# Designing a minibinder against a Sneathiella tetratricopeptide repeat protein

The starting design is a 69-residue minibinder that lays its third helix across the helices of a tetratricopeptide repeat protein from Sneathiella. All structures and outcomes here are model predictions rather than experimental results.

Target sequence: MKYFVYLFLLMMPFGLLGNAQANDFHEGVRILDSGDSIGALTYFKRCAGDGETRCQVAYASFLERGEGVAQDYSKALELYQKAAESGDATAQLNLGAFFENGYGVEADLKEAVIWYSLAARQGRDWALARKDMLITQLGSEDLLFIDKRLADYK

Starting binder: MSLEELYKKFKKFIEENPEIKEKILKAMREEGIEIDEETDELPKDKEVRHALAVYLYERFYPELRFIPK

Predicted starting complex, target first:
Amino acid sequence: MKYFVYLFLLMMPFGLLGNAQANDFHEGVRILDSGDSIGALTYFKRCAGDGETRCQVAYASFLERGEGVAQDYSKALELYQKAAESGDATAQLNLGAFFENGYGVEADLKEAVIWYSLAARQGRDWALARKDMLITQLGSEDLLFIDKRLADYK
Amino acid sequence: MSLEELYKKFKKFIEENPEIKEKILKAMREEGIEIDEETDELPKDKEVRHALAVYLYERFYPELRFIPK
């Protein structure tokens, strides 16, 4: 299946990479680039705990894959949720996938559609495609629940 | 995953998807990230390398689940 057309839209918000308030995340990346992956992971864990959204996403990514740290879907879910609630579109996309597939949480297609919809509002077309597919599997009662929940995010 | 490994995965991904490759590379150049398409080696310019690393760990690495293998 070729859904890679949506990776182009993944690249569209590139302008966010220059944000000066992301210095802690940039330092973690510098440590990774130096070849110290254990040190970088420790750094991302700490700055994620301090509430830095980009660090939360990075650390969640390592946790879900079990790279340099024991795989932990539940902790990855917690971090993605915090970042998603702060408006991070990459976190919203991944949180939707967690609810769609039941990673660290009981699968819930209504929650998946909600988080994918929020990511789609920020231009993540992969999330839009997933949302549209999942909606075809839901009844009118579920769709009303989703609409009500999304109305609260304006 | 090391930056070198992640970059090789990124390069493989764009080569396998030529219809989006140029759009991705164009967007990267607009952000000051110029890569050598003929090599899988990381850029030698430290500023370019850092910007690329930031993109890869912020966006590409967390979204690897959506890339078929």

Early in that helix, binder His50, Val54 and Tyr57 cover a patch formed by target Phe25, His26, Val29 and Leu32. Binder Glu58 pairs with target Arg54, binder Arg65 pairs with target Glu64, and binder Phe66 rests against target Trp126. Each variant is built on and compared with the incumbent, the best design so far.

## Along the third helix

Q: What does A53S+Y57R do in the middle of the helix?

A: The modelled interface improves greatly, and this variant becomes the incumbent. Binder Ala53 only grazed target Val29, whereas Ser53 hydrogen-bonds to target Asp33. Binder Arg57 gives up the tyrosine's contact with Val29, keeps target Leu32 and forms a salt bridge to Asp33. The pose shifts, and binder Arg49 loses its own bridge to that aspartate. Both new side chains suit a carboxylate, so neither can be credited alone here.

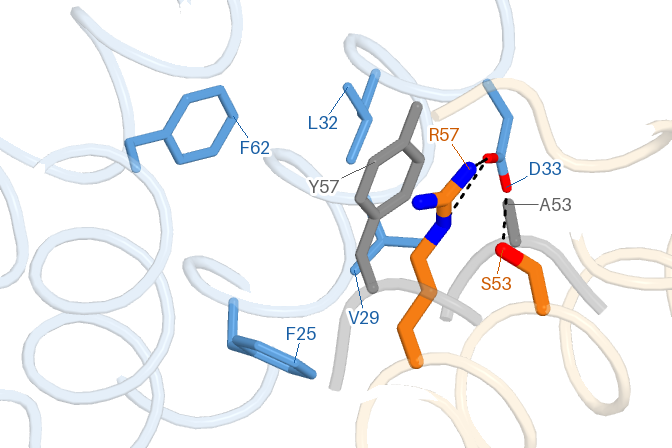
A53S+Y57R near target Val29, Leu32 and Asp33, with old side chains gray, new ones orange and target residues blue. The close-ups each come from a single predicted structure, whose polar contacts are dashed; the discussion ignores those that don't recur across predictions.

Q: How does F66M fare at the helix's end?

A: It is predicted to bind worse. Like the phenylalanine, binder Met66 touches target Leu93, Tyr116 and Trp126, but it trades target Arg130 for Ala97. A flat, rigid ring may fit here better than a flexible chain.

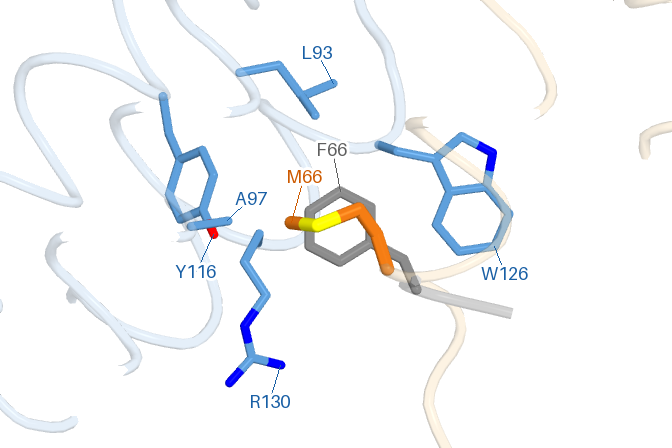
F66M with target Leu93, Ala97, Tyr116, Trp126 and Arg130.

Q: What follows from F13L+R65T, in the first and third helices?

A: Predicted binding is far worse, and no reliable pose emerges. Binder Phe13 lay against target Trp126, while binder Arg65 bridged to target Glu64 and hydrogen-bonded to target Asn94. Threonine has neither arginine's reach nor its charge, but either replacement could be responsible.

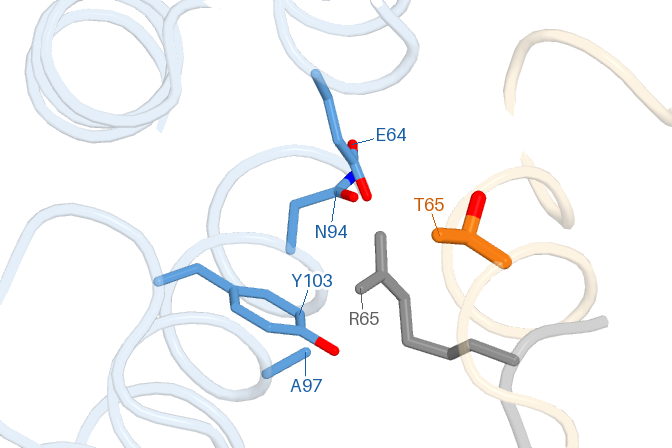
R65T with target Glu64, Asn94 and Ala97.

Q: What about E58Y+Y61E, about a turn apart?

A: The modelled interface deteriorates. Binder Tyr58 keeps target Phe25 and hydrogen-bonds to target Asp88, but cannot form the glutamate's salt bridge with target Arg54. Binder Glu61 hardly reaches target Arg65, where the tyrosine both packed and hydrogen-bonded. The pose moves, and either loss may matter.

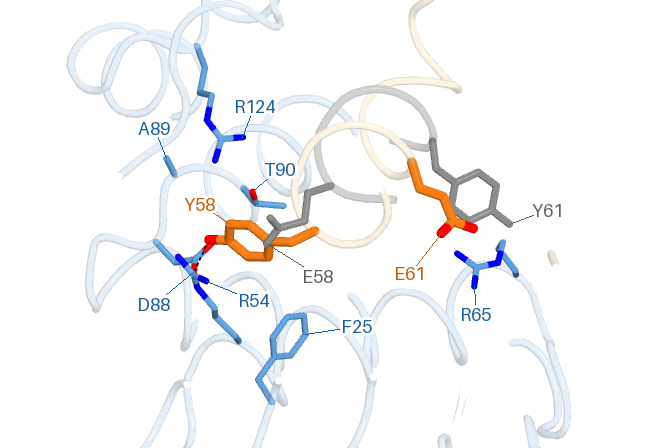
E58Y+Y61E with target Phe25, Arg54, Arg65 and Asp88.

Q: How does R59E+R65Q, replacing two arginines in this helix, compare?

A: It is predicted to bind far worse, with no trustworthy pose. Binder Arg59 sat near target Arg124, so reversing its charge looks helpful on paper. However, binder Gln65 cannot form a salt bridge with target Glu64, which may outweigh any benefit.

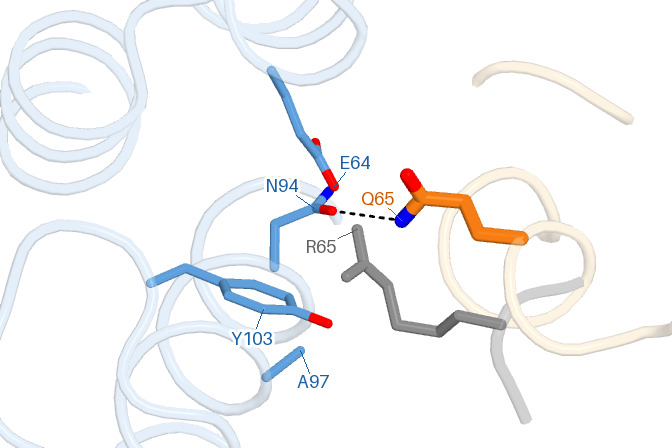
R65Q with target Glu64, Asn94 and Ala97.

Q: What happens mid-helix with S53D+E58M?

A: The modelled interface deteriorates sharply, leaving the binder's placement uncertain. Aspartate puts a negative charge where binder Ser53 hydrogen-bonded to target Asp33, and methionine removes the charge that binder Glu58 offered target Arg54. Both are plausible causes.

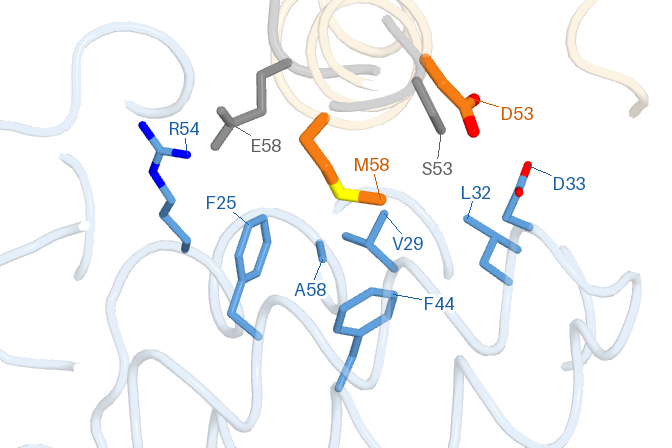
S53D+E58M with target Phe25, Asp33 and Arg54.

## The helix's middle and far end

Q: What is the effect of E63I, late in the helix?

A: This variant is predicted to bind better and becomes the incumbent, retaining Ser53 and Arg57. Binder Ile63 packs against target Trp126, as the glutamate did in the previous incumbent. Binder Val54 picks up target Phe25, while binder Phe66 loses target Leu93 and Tyr116. The contacts give no clear explanation, though an uncharged side chain may be easier to bury against tryptophan.

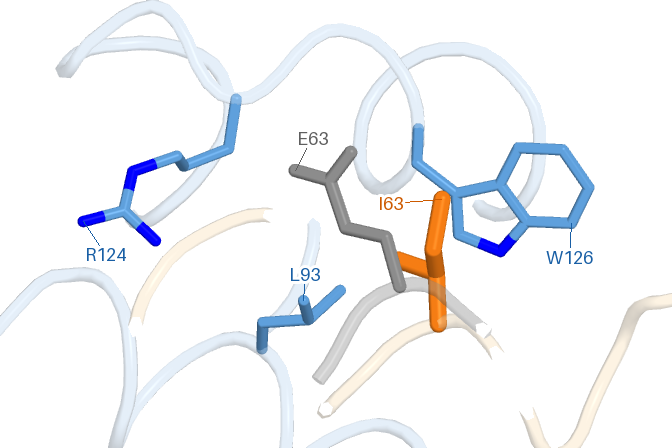
E63I with target Leu93, Arg124 and Trp126.

Q: What does E58D, one methylene shorter, do mid-helix?

A: Predicted binding becomes far worse. Binder Asp58 still bridges to target Arg54 and adds a bridge to target Arg124, yet both it and binder Val54 lose target Phe25. Charge alone seems insufficient without that packing.

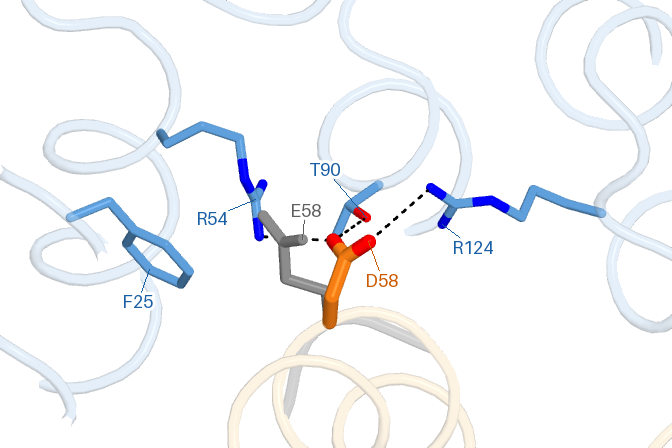
E58D with target Phe25, Arg54, Thr90 and Arg124.

Q: How does Y61D+R65L fare toward the helix's end?

A: The modelled interface deteriorates. Binder Asp61 gains a salt bridge to target Arg65 but loses the tyrosine's packing there and its hydrogen bond to target Glu67. Binder Leu65 meets target Tyr103 instead of bonding to Glu64 and Asn94. The pose shifts, and the new contacts apparently fail to compensate.

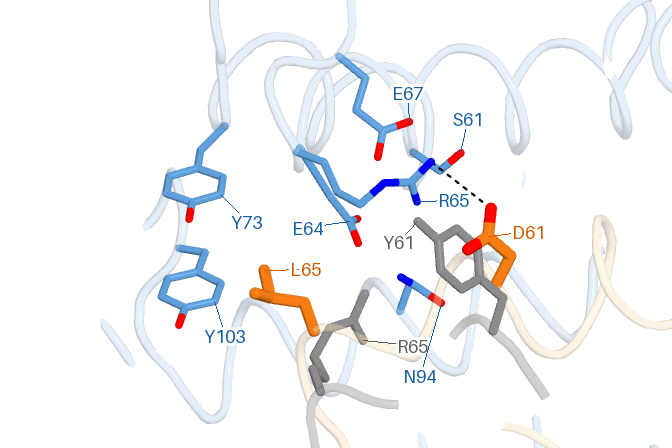
Y61D+R65L with target Glu64, Arg65, Glu67, Asn94 and Tyr103.

Q: What about I63K, late in the helix?

A: It is predicted to bind far worse. Binder Lys63 still packs against target Trp126, so the contacts do not account for the drop. Since isoleucine also beats glutamate, this spot may dislike either charge.

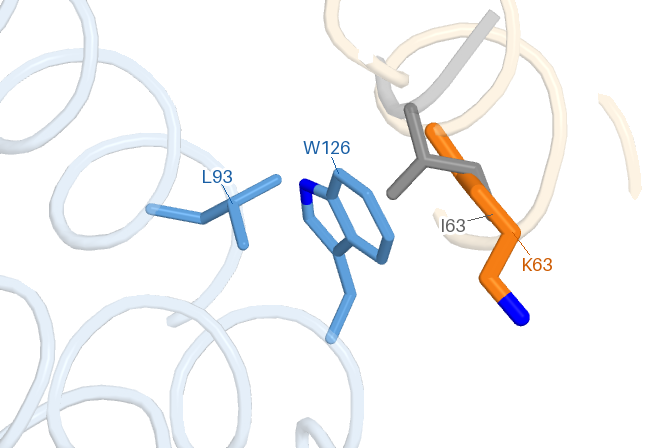
I63K with target Leu93 and Trp126.

Q: What comes of I63L+F66L at the same end?

A: Predicted binding is worse. Binder Leu63 keeps target Trp126, but Leu66 loses the phenylalanine's contacts with target Ala97 and Trp126 and merely brushes target Asn101. The missing ring is the likelier cause, although the replacements are not separated.

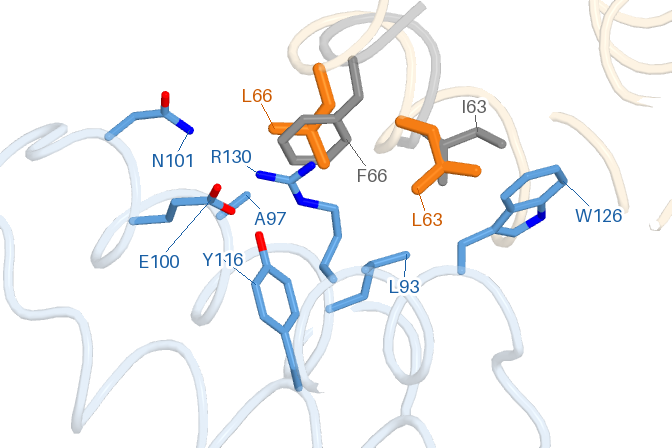
I63L+F66L with target Ala97, Asn101 and Trp126.

Q: How does E58H compare in the middle of the helix?

A: The modelled interface deteriorates. Binder His58 packs against target Phe25 and Arg54 and hydrogen-bonds to target Asp88, but the salt bridge disappears, as does binder Ile63's contact with target Trp126. Aspartate keeps the charge and histidine the packing; glutamate may succeed by supplying both.

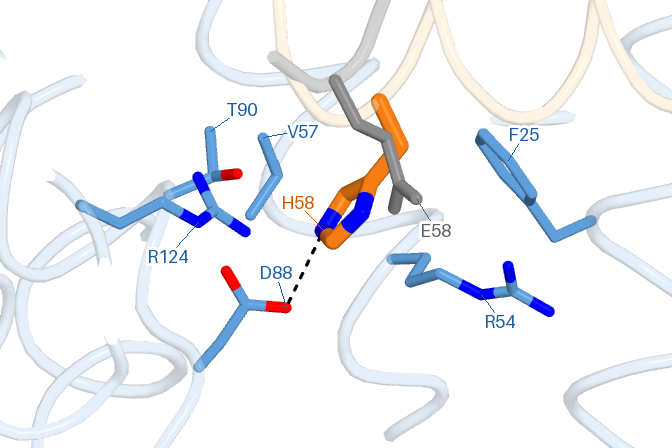
E58H with target Phe25, Arg54, Asp88 and Thr90.

## Across the helix's binding face

Q: What does R57Y do, restoring the original mid-helix residue?

A: The variant is predicted to bind far worse. Binder Tyr57 keeps target Leu32 but has no salt bridge to target Asp33, and binder Val54 loses target Phe25. With Ser53 still present, this isolates the value of Arg57, probably through its charge.

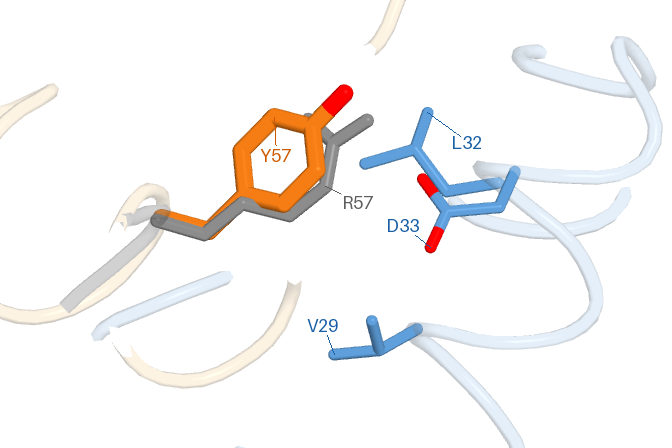
R57Y with target Val29, Leu32 and Asp33.

Q: What follows from V54F+R59W, two aromatics in this helix?

A: The modelled interface deteriorates greatly. Binder Phe54 keeps target Phe25 and His26 but loses Val29. Binder Trp59 removes the like-charge pairing with target Arg124, still packs against it and reaches target Met12. The pose shifts, separating binder Glu58 from Phe25 and breaking binder Lys23's bridge to target Asp125. Added bulk at either position may be displacing the helix.

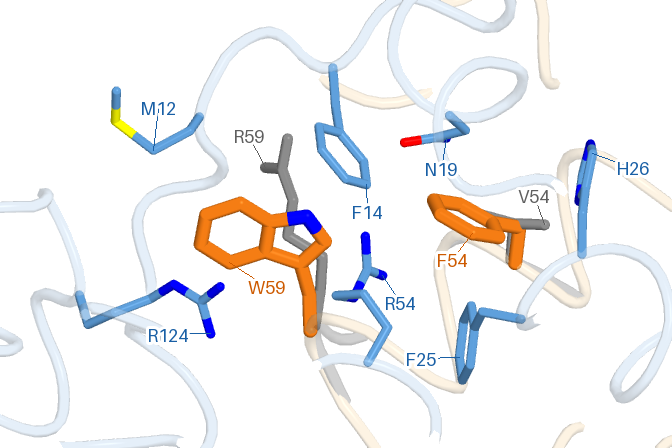
V54F+R59W near target Met12, Phe25, His26 and Arg124, with the old binder laid onto the new pose.

Q: How does R65S+F66M fare at the helix's end?

A: It is predicted to bind worse. Binder Ser65 only skims target Arg65, forfeiting the bonds to target Glu64 and Asn94. Binder Met66 keeps target Ala97 and Trp126 and adds Leu93. F66M already did worse alone, so the serine's share is unclear.

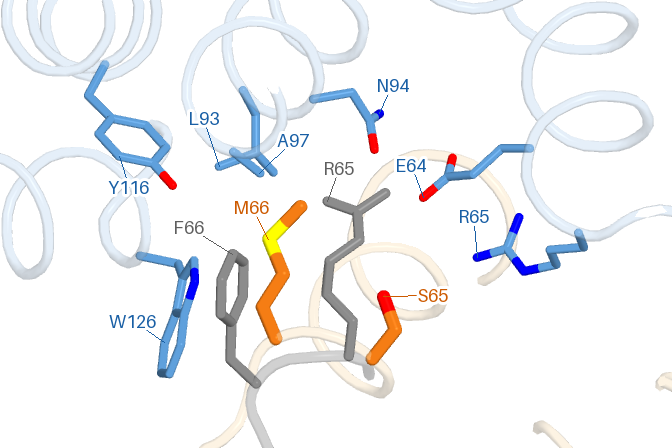
R65S+F66M with target Glu64, Asn94, Ala97 and Trp126.

Q: What about H50S+E58D, shortening two side chains along the helix?

A: Predicted binding is far worse, and the pose moves. Binder His50 hydrogen-bonded to target His26 and packed against it, Val29 and Arg30; Ser50 makes no lasting contact. Binder Asp58 retains only its bridge to target Arg54. Because E58D alone is already very costly, the serine's effect cannot be judged.

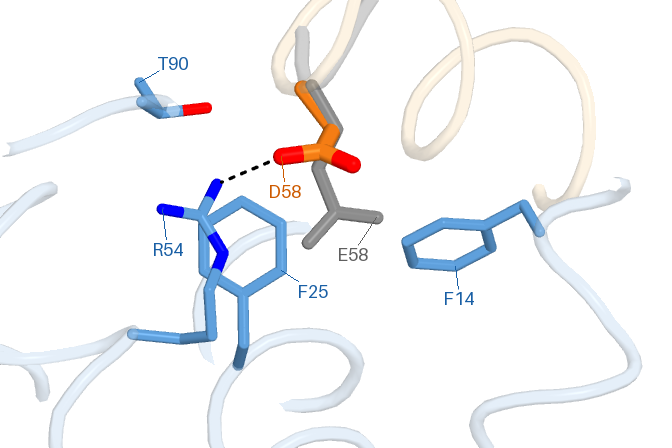
E58D near target Phe25, Arg54 and Thr90, with the old binder laid onto the new pose.

## What the target wants

The best design carries A53S+Y57R+E63I. It is predicted to bind far better than the start, and its modelled interface is confident.

Final binder: MSLEELYKKFKKFIEENPEIKEKILKAMREEGIEIDEETDELPKDKEVRHALSVYLRERFYPILRFIPK

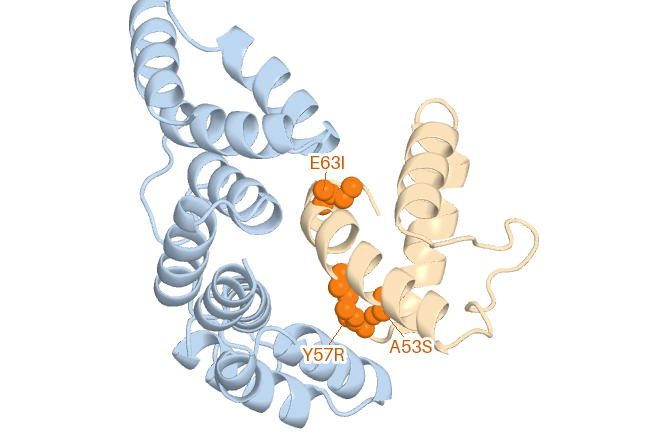
The whole final complex, with the target pale blue, the binder pale orange and side chains that differ from the start as orange spheres.

Single replacements give the firmest guidance. The predictions favor arginine at binder position 57, pairing with target Asp33, and glutamate at 58, reaching both target Arg54 and Phe25. Against target Trp126 they favor uncharged isoleucine at binder 63 and a phenylalanine ring at 66.

Evidence from paired replacements is less certain. On the binder, it supports a small hydrogen-bond donor at 53, compact valine at 54, tyrosine at 61 against target Arg65, and arginine at 65 for target Glu64 and Asn94. Binder His50 covers the patch around target His26, though its contribution is never isolated.

The predictions argue against shortening or neutralizing binder Glu58, charging position 63, or giving up Arg57 or Phe66. They also suggest caution with acid beside target Asp33, extra bulk at binder 54 and 59, and any replacement of binder Arg65.